Target, a DUF4254 domain-containing protein: MAKTPEVVILIDKTTSRYQAEIAEIDKQLQGMADLALQDWLLLEACKDYDTIELDDNIVGKARRKQWKALRDKKRNLEKMLVALQDLRQVAAAPEGEKLRKKFEQELEKYQ

Starting nanobody binder, numbered sequentially along its chain: EVQLVESGGGLVQAGGSLRLSCVASGITVDTRSLAWYRQPPGNERDWVATIAGQLLFYADSVKGRFTVSRDNAKNTLYLQMNSLEPEDTATYYCWDMRTDIWGQGTLVTVSS

Backbone model:
């Protein structure tokens, strides 16, 4: 029966999208952690090989950069989820009616 | 304990600029949804601007003239006010949405 403000619908849609993005990032981070464990196990099995030292350094550096980028993106998305929750609370309140249109206009930039 | 302390208010001629500061303690401005409000003399408190995550919102009366920003190193929220008009005269307050805590306010007077 209650009428849901348009801005609250937009907030909930954006929240769901960011939650899905975080879930995808977590899946990628888990995959990278699994590969790191396999690399460690492989290196233990191949202790007699000298040929990997430079390639391991290059791969390790690129992997660390990718890991940091994913973690930073996840952290920023989590901050945005908190912001959306705060905005939802203000926009849903009766005194928030004057703010609803402004929130809607700016949120459209992040669709 | 959460505290918000505004500063930077004063007397300025129309057309001038001021930057207000809101120094926070007990919270981290980077992670909080914060707003600026103002109360003109003898009038109700009016919303000015909000910063939430990467989202910035401005009242029509100040859009294009005022800019909100954070300085995370100083744990401070700023309100840069340009092209000030006499109707901008008010006590300006910083507000934390989550705790519903307000600062003490800083008075801005814009003379013609």
């Amino acid at each position: 029966m209650a009428k849901t403000p348009e801005v609250v619908i937009l907030i909930d849609k954006t929240t769901s999208r960011y939650q899905a993005e975080i879930a995808e990032i977590d899946k990628q981070l888990q995959g990278m952690a699994d590969l790191a464990l396999q690399d460690w196990l492989l290196l233990e099995a191949c202790k007699d090989y000298d040929t990997i030292e430079l390639d391991d350094n290059i791969v390790g550096k690129a992997r660390r950069k990718q890991w940091k980028a994913l973690r930073d993106k996840k952290r920023n998305l989590e901050k945005m989820l908190v912001a959306l929750q705060d905005l939802r609370q203000v926009a849903a309140a009766p005194e928030g009616e004057k703010l609803r249109k402004k929130f809607e206009q700016e949120l459209e930039k992040y669709q | 304990e959460v505290q918000l302390v505004e500063s930077g208010g004063g007397l300025v001629q129309a057309g001038g600029s001021l930057r207000l500061s809101c120094v926070a303690s007990g919270i981290t401005v980077d992670t909080r949804s914060l707003a600026w409000y103002r109360q003109p003399p003898g009038n109700e408190r009016d919303w000015v601007a909000t910063i939430a995550g990467q989202l910035l919102f401005y009242a029509d009366s100040v859009k294009g003239r005022f800019t909100v920003s954070r300085d995370n190193a100083k744990n401070t929220l700023y309100l840069q006010m340009n092209s000030l008009e006499p109707e901008d005269t008010a006590t300006y307050y910083c507000w934390d949405m989550r705790t519903d805590i307000w600062g003490q306010g800083t008075l801005v007077t814009v003379s013609s």

All structures and effects on binding described here were computed, and none was measured in a laboratory.

Round 1 introduced Thr31→Glu/Ala52→Met/Gln54→Met into the binder. In CDR1, Thr31 had grazed target Val82. In CDR2, Ala52 had rested against target Ala83 and Leu87, while Gln54 lay on target Met80 and made a backbone hydrogen bond to Tyr110. Owing to these mutations, the predicted complex weakened greatly, and the starting design was kept. No reliable pose emerged. Methionine may have crowded the space around position 52, but no mutation could be blamed individually.

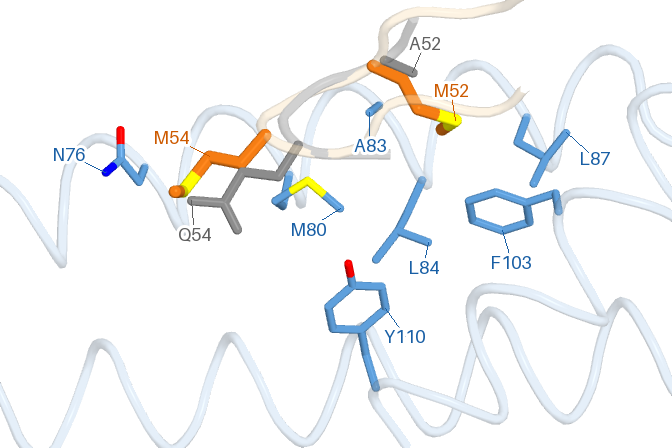
Ala52→Met and Gln54→Met near target Met80, Ala83, Leu87 and Tyr110, with old side chains gray, new ones orange and target residues blue. Dashes in these pictures mark polar contacts in a single prediction; some don't hold up in repeat predictions, and the text doesn't count them.

Round 2 tried Ser33→Tyr in CDR1, where serine had touched and hydrogen-bonded to target Asp86. The modelled complex was much tighter than with the starting design, and this variant became the best design so far. Tyr33 held Asp86 through packing and a backbone hydrogen bond, and also reached target Leu87, Val90 and Phe103. Its ring probably covered a hydrophobic patch that serine was too small to reach. Binder Thr31 settled against target Lys79 and Val82, and binder Met97 against target Gln89, while binder Ala52 lost its packing and binder Lys63 its salt bridge to target Glu106.

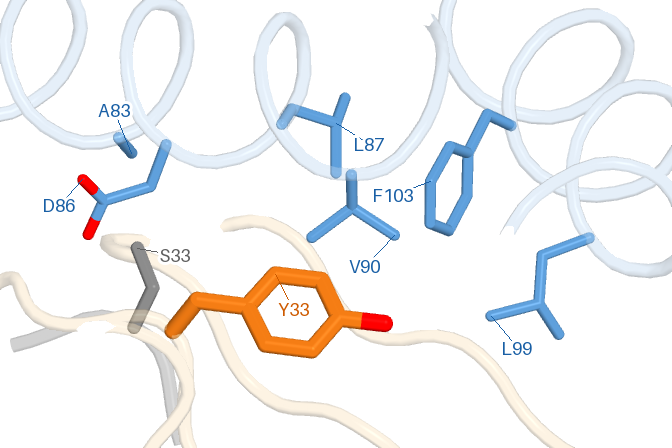
Ser33→Tyr beside target Asp86, Leu87, Val90 and Phe103.

Round 3 brought Gln54→Glu, at a residue lying on target Met80. Predicted affinity worsened sharply, and the mutation was dropped. The binder could not be placed with confidence. Since the two side chains are nearly the same shape, the likely cost was a negative charge against a nonpolar methionine.

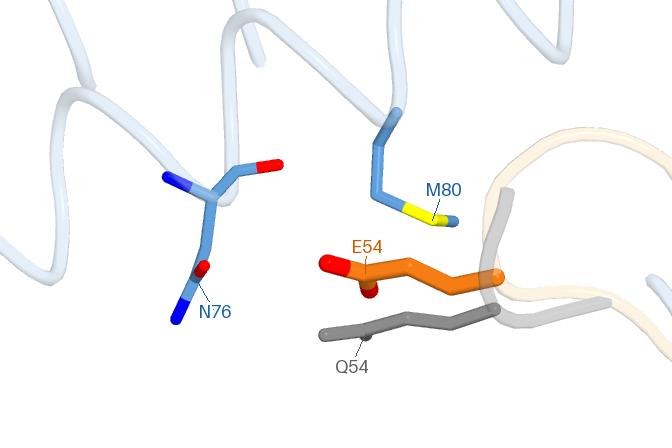
Gln54→Glu overlaid on the earlier pose, with target Asn76 and Met80.

Round 4 tested Leu56→Ser, at a CDR2 residue that had only brushed target Glu106. In predicted binding, the best design so far held a large advantage. The variant had no dependable pose, which so slight a contact did not explain. Leucine may have supported the loop's own shape.

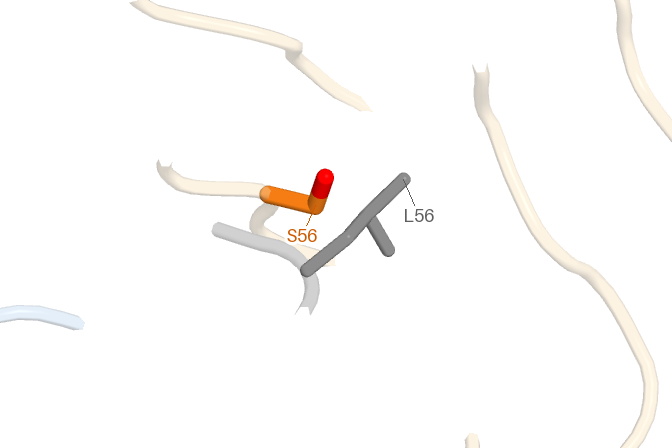
Leu56→Ser, with no target residue close enough to be drawn.

Round 5 made Leu55→Asn in CDR2, where leucine had nestled against target Met80, Leu107 and Tyr110. With this mutation, the computed complex weakened greatly, so leucine stayed. No convincing arrangement was found, plausibly because a polar amide was a poor partner for that hydrophobic surface.

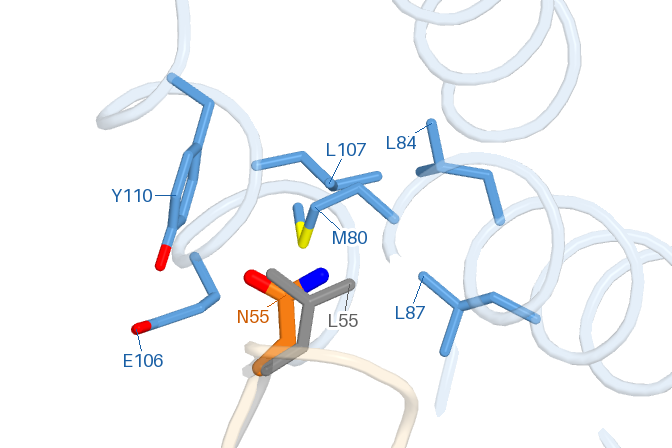
Leu55→Asn overlaid on the earlier pose, with target Met80, Leu107 and Tyr110.

Round 6 tried Asp30→Glu in CDR1, where aspartate had formed a salt bridge with target Lys79. The complex was predicted to be far looser than with the best design so far, and its geometry was uncertain. Glutamate kept the charge, so its extra length or its effect on the loop was probably responsible.

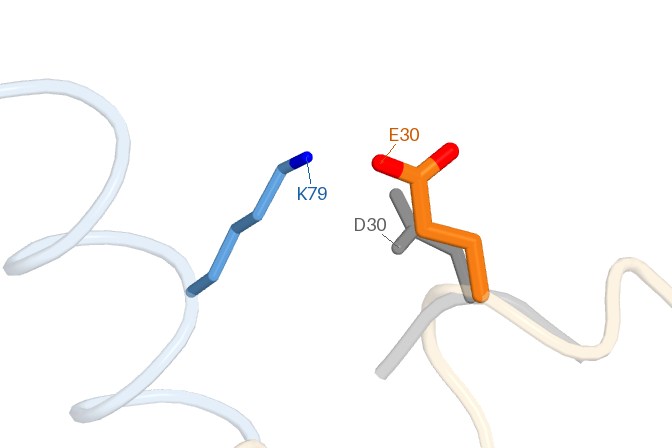
Asp30→Glu overlaid on the earlier pose, with target Lys79.

Round 7 brought Gln54→Val, again replacing the glutamine on target Met80. Predicted affinity was roughly maintained, and the best design so far kept its glutamine. Valine made only glancing contact with target Met80 and Tyr110. That a neutral replacement was tolerated supported charge as the problem in round 3.

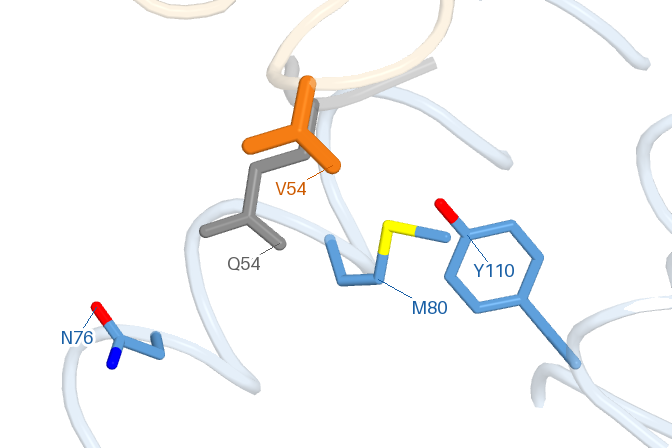
Gln54→Val near target Asn76, Met80 and Tyr110.

Round 8 combined Gly53→Ala/Leu55→Phe/Phe57→Leu in CDR2. Gly53 had skimmed target Ala83, Leu55 had touched target Met80, Leu107 and Tyr110, and Phe57 had covered target Leu87, Lys102, Phe103 and Glu106. The advantage in predicted binding went to the variant, and all three mutations were carried forward.

Ala53 now met target Met80. Phe55 kept leucine's partners and added target Ala83, Leu84, Leu87 and Glu106, while Leu57 gave up Leu87. Binder Gln54 gained a hydrogen bond to target Asn76 and a backbone one to Tyr110, and binder Leu56 gained a backbone hydrogen bond to target Glu106. Moving the aromatic ring from 57 to 55 may have seated the loop better between the target's helices, although no mutation was tested alone.

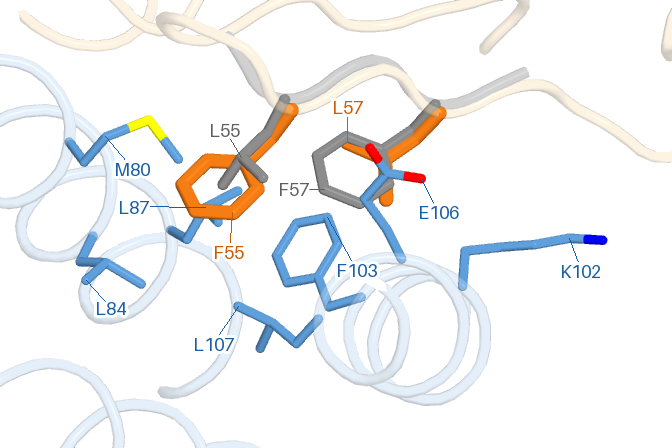
Leu55→Phe and Phe57→Leu among target Met80, Leu84, Leu87, Phe103 and Leu107.

Round 9 introduced Ala53→Val/Gln54→Glu/Phe55→Leu. All three old residues had touched target Met80, with Gln54 also bonded to target Asn76 and Tyr110, and Phe55 spanning the helices. Owing to this set, the modelled complex weakened severely, and the set was discarded. There was no trustworthy pose. Glu54 had already been harmful alone and may have been enough to cause the loss.

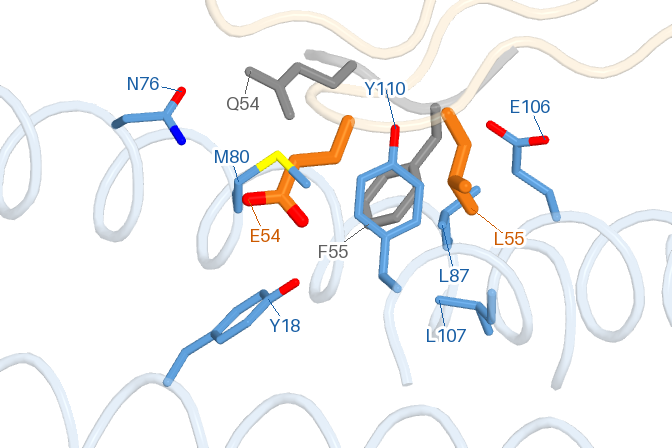
Phe55→Leu and Gln54→Glu overlaid on the earlier pose, with target Asn76, Met80, Leu87 and Tyr110.

Round 10 tested Thr31→Ser/Ala53→Gly/Phe55→Leu. Thr31 had leaned on target Lys79 and Val82, Ala53 on target Met80, and Phe55 on the surface between the helices. The predicted complex was far looser than with the best design so far, and no clear pose emerged. Each mutation removed nonpolar bulk. Gly53 and Leu55 had served earlier alongside Thr31 and Phe57, so the trouble may have been Ser31, the lack of a ring at both 55 and 57, or the two together.

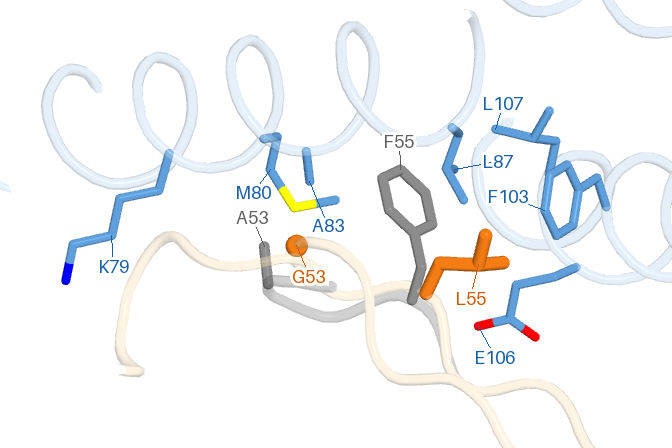
Phe55→Leu and Ala53→Gly overlaid on the earlier pose, with target Lys79, Met80, Ala83 and Leu87.

Round 11 brought Tyr33→Ser/Gln54→Glu/Phe55→Leu. Tyr33 had covered target Asp86, Leu87, Val90 and Phe103, while Gln54 and Phe55 had held the region around target Met80 and Tyr110. Computed affinity worsened greatly, and none of the three was kept. The binder shifted: Ser33 reached only target Asp86, Glu54 scarcely met target Asn76 and Met80, and Leu55 lay on target Met80, Phe103 and Glu106. New contacts, including a salt bridge from binder Asp46 to target Lys98, apparently could not make up for losing two rings and adding a charge at 54.

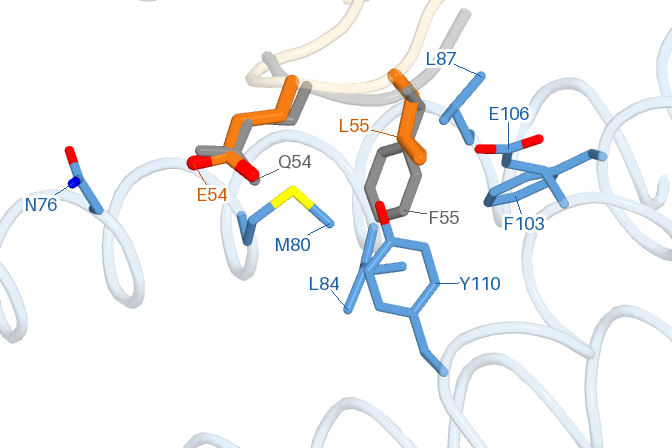
Phe55→Leu and Gln54→Glu near target Asn76, Met80, Phe103 and Glu106.

Round 12 tried Arg32→Ile in CDR1, where arginine had made only marginal contact with target Asp86. Predicted binding strongly favored the best design so far. The variant could not be positioned reliably, and the direct contacts did not explain why.

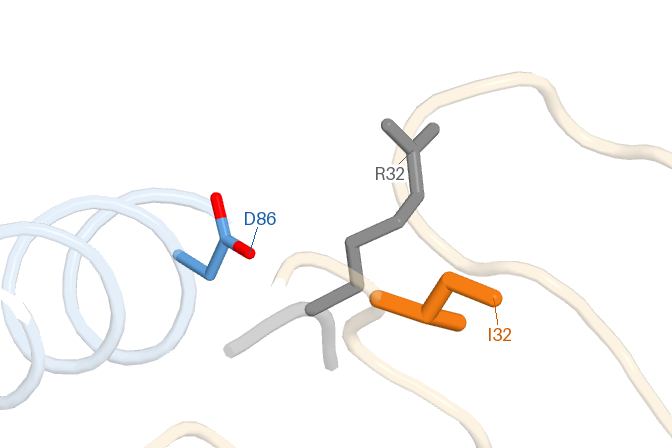
Arg32→Ile overlaid on the earlier pose, with target Asp86.

Round 13 made Leu57→Ile, at a residue resting on target Lys102, Phe103 and Glu106. Owing to this mutation, the predicted complex strengthened, and the variant became the best design so far. Isoleucine touched the same residues, and binder Tyr33 lost its backbone hydrogen bond to target Asp86, so the contacts did not account for the gain. Branching nearer the backbone may have steadied the binder's strand.

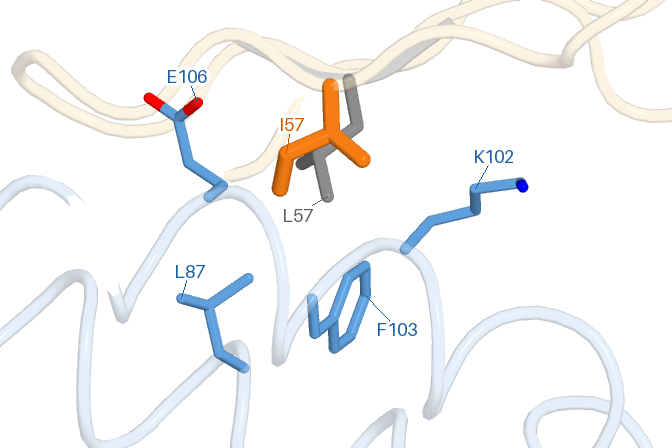
Leu57→Ile beside target Leu87, Lys102, Phe103 and Glu106.

Round 14 combined Gln54→Pro/Phe55→Leu/Ile57→Met. Gln54 had bonded to target Asn76 and Tyr110, Phe55 had bridged the helices, and Ile57 had lain on target Lys102, Phe103 and Glu106. The modelled complex was much looser than with the best design so far. Pro54 touched target Met80 but made neither hydrogen bond, Leu55 retained only target Met80, Leu87 and Tyr110, and binder Asp30 lost its salt bridge to target Lys79. These losses probably outweighed the gains, which included Met57 reaching target Leu87.

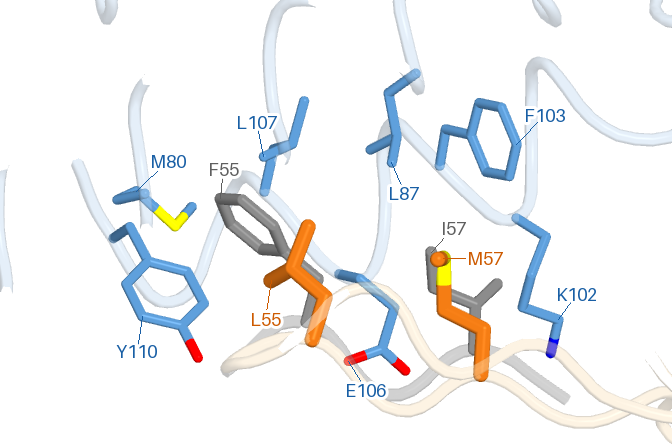
Phe55→Leu and Ile57→Met among target Met80, Leu87, Lys102, Phe103 and Tyr110.

Round 15 brought Ala53→Asn, where alanine had sat against target Lys79 and Met80. Expected affinity fell steeply, and alanine stayed. No credible pose was found, suggesting that this spot against the helix could not take a larger, polar side chain.

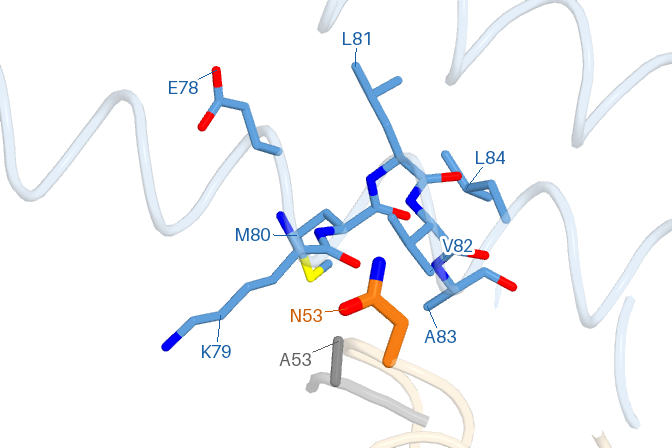
Ala53→Asn overlaid on the earlier pose, with target Lys79, Met80 and Ala83.

Round 16 tested Arg98→Ser in CDR3, where arginine had formed a salt bridge with target Asp86. Predicted binding was about tied with the best design so far, which was retained. Ser98 had no lasting target contact, but binder Arg32 took over the salt bridge and touched target Val82, and binder Tyr33 regained its backbone hydrogen bond to Asp86. This exchange likely offset the loss.

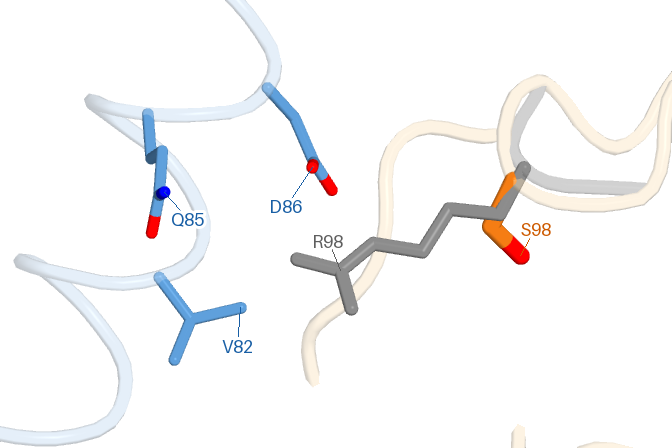
Arg98→Ser near target Val82, Gln85 and Asp86.

Round 17 introduced Tyr33→Lys/Ala53→Met/Leu56→Lys. Tyr33 had covered the patch around target Leu87 and Val90, Ala53 had abutted target Lys79 and Met80, and Leu56 had made a backbone hydrogen bond to target Glu106. With these mutations, the predicted complex weakened greatly, and they were dropped. The pose was unresolved. Charge on a nonpolar patch, crowding at 53 and the loss of Leu56 were all plausible causes.

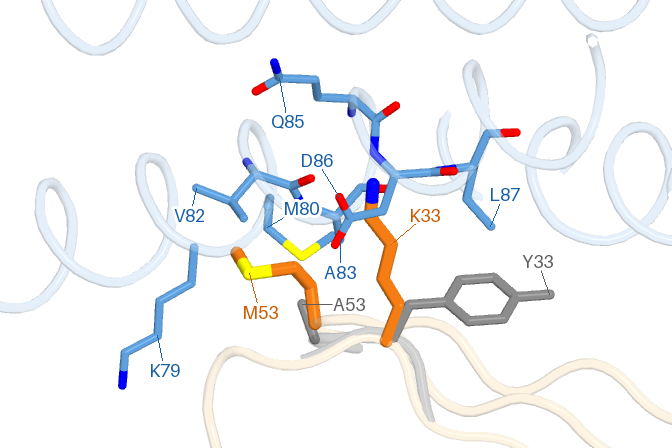
Tyr33→Lys and Ala53→Met overlaid on the earlier pose, with target Lys79, Met80, Asp86 and Leu87.

The best design overall came from round 13 and carried Ser33→Tyr/Gly53→Ala/Leu55→Phe/Phe57→Ile. It was predicted to bind far better than the start, with a confidently modelled interface.

Final sequence: EVQLVESGGGLVQAGGSLRLSCVASGITVDTRYLAWYRQPPGNERDWVATIAAQFLIYADSVKGRFTVSRDNAKNTLYLQMNSLEPEDTATYYCWDMRTDIWGQGTLVTVSS

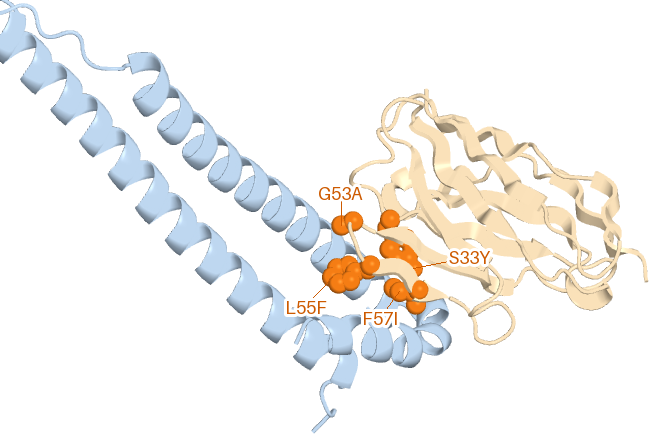
The whole final complex, with the target pale blue, the binder pale orange and side chains that differ from the start as orange spheres.

The predictions favored a binder that covered the hydrophobic face of the target's helices with two aromatic rings: Tyr33 over target Leu87, Val90 and Phe103, and Phe55 among target Met80, Leu84, Leu87, Leu107 and Tyr110. Only the tyrosine's benefit was shown in isolation. Around these, they favored a small residue at binder position 53, a neutral one at 54, and isoleucine over leucine at 57. Binder Trp47 and Met97 added packing, and salt bridges joined binder Asp30 and Asp60 to target Lys79 and Lys102, respectively. Target Asp86 could pair with either binder Arg98 or Arg32.

The predictions disfavored glutamate at binder positions 30 and 54, asparagine at 53 and 55, and every combination that removed either ring. They also argued for keeping binder Arg32 and Leu56, whose replacements were costly even though both had only light contact with the target when tested.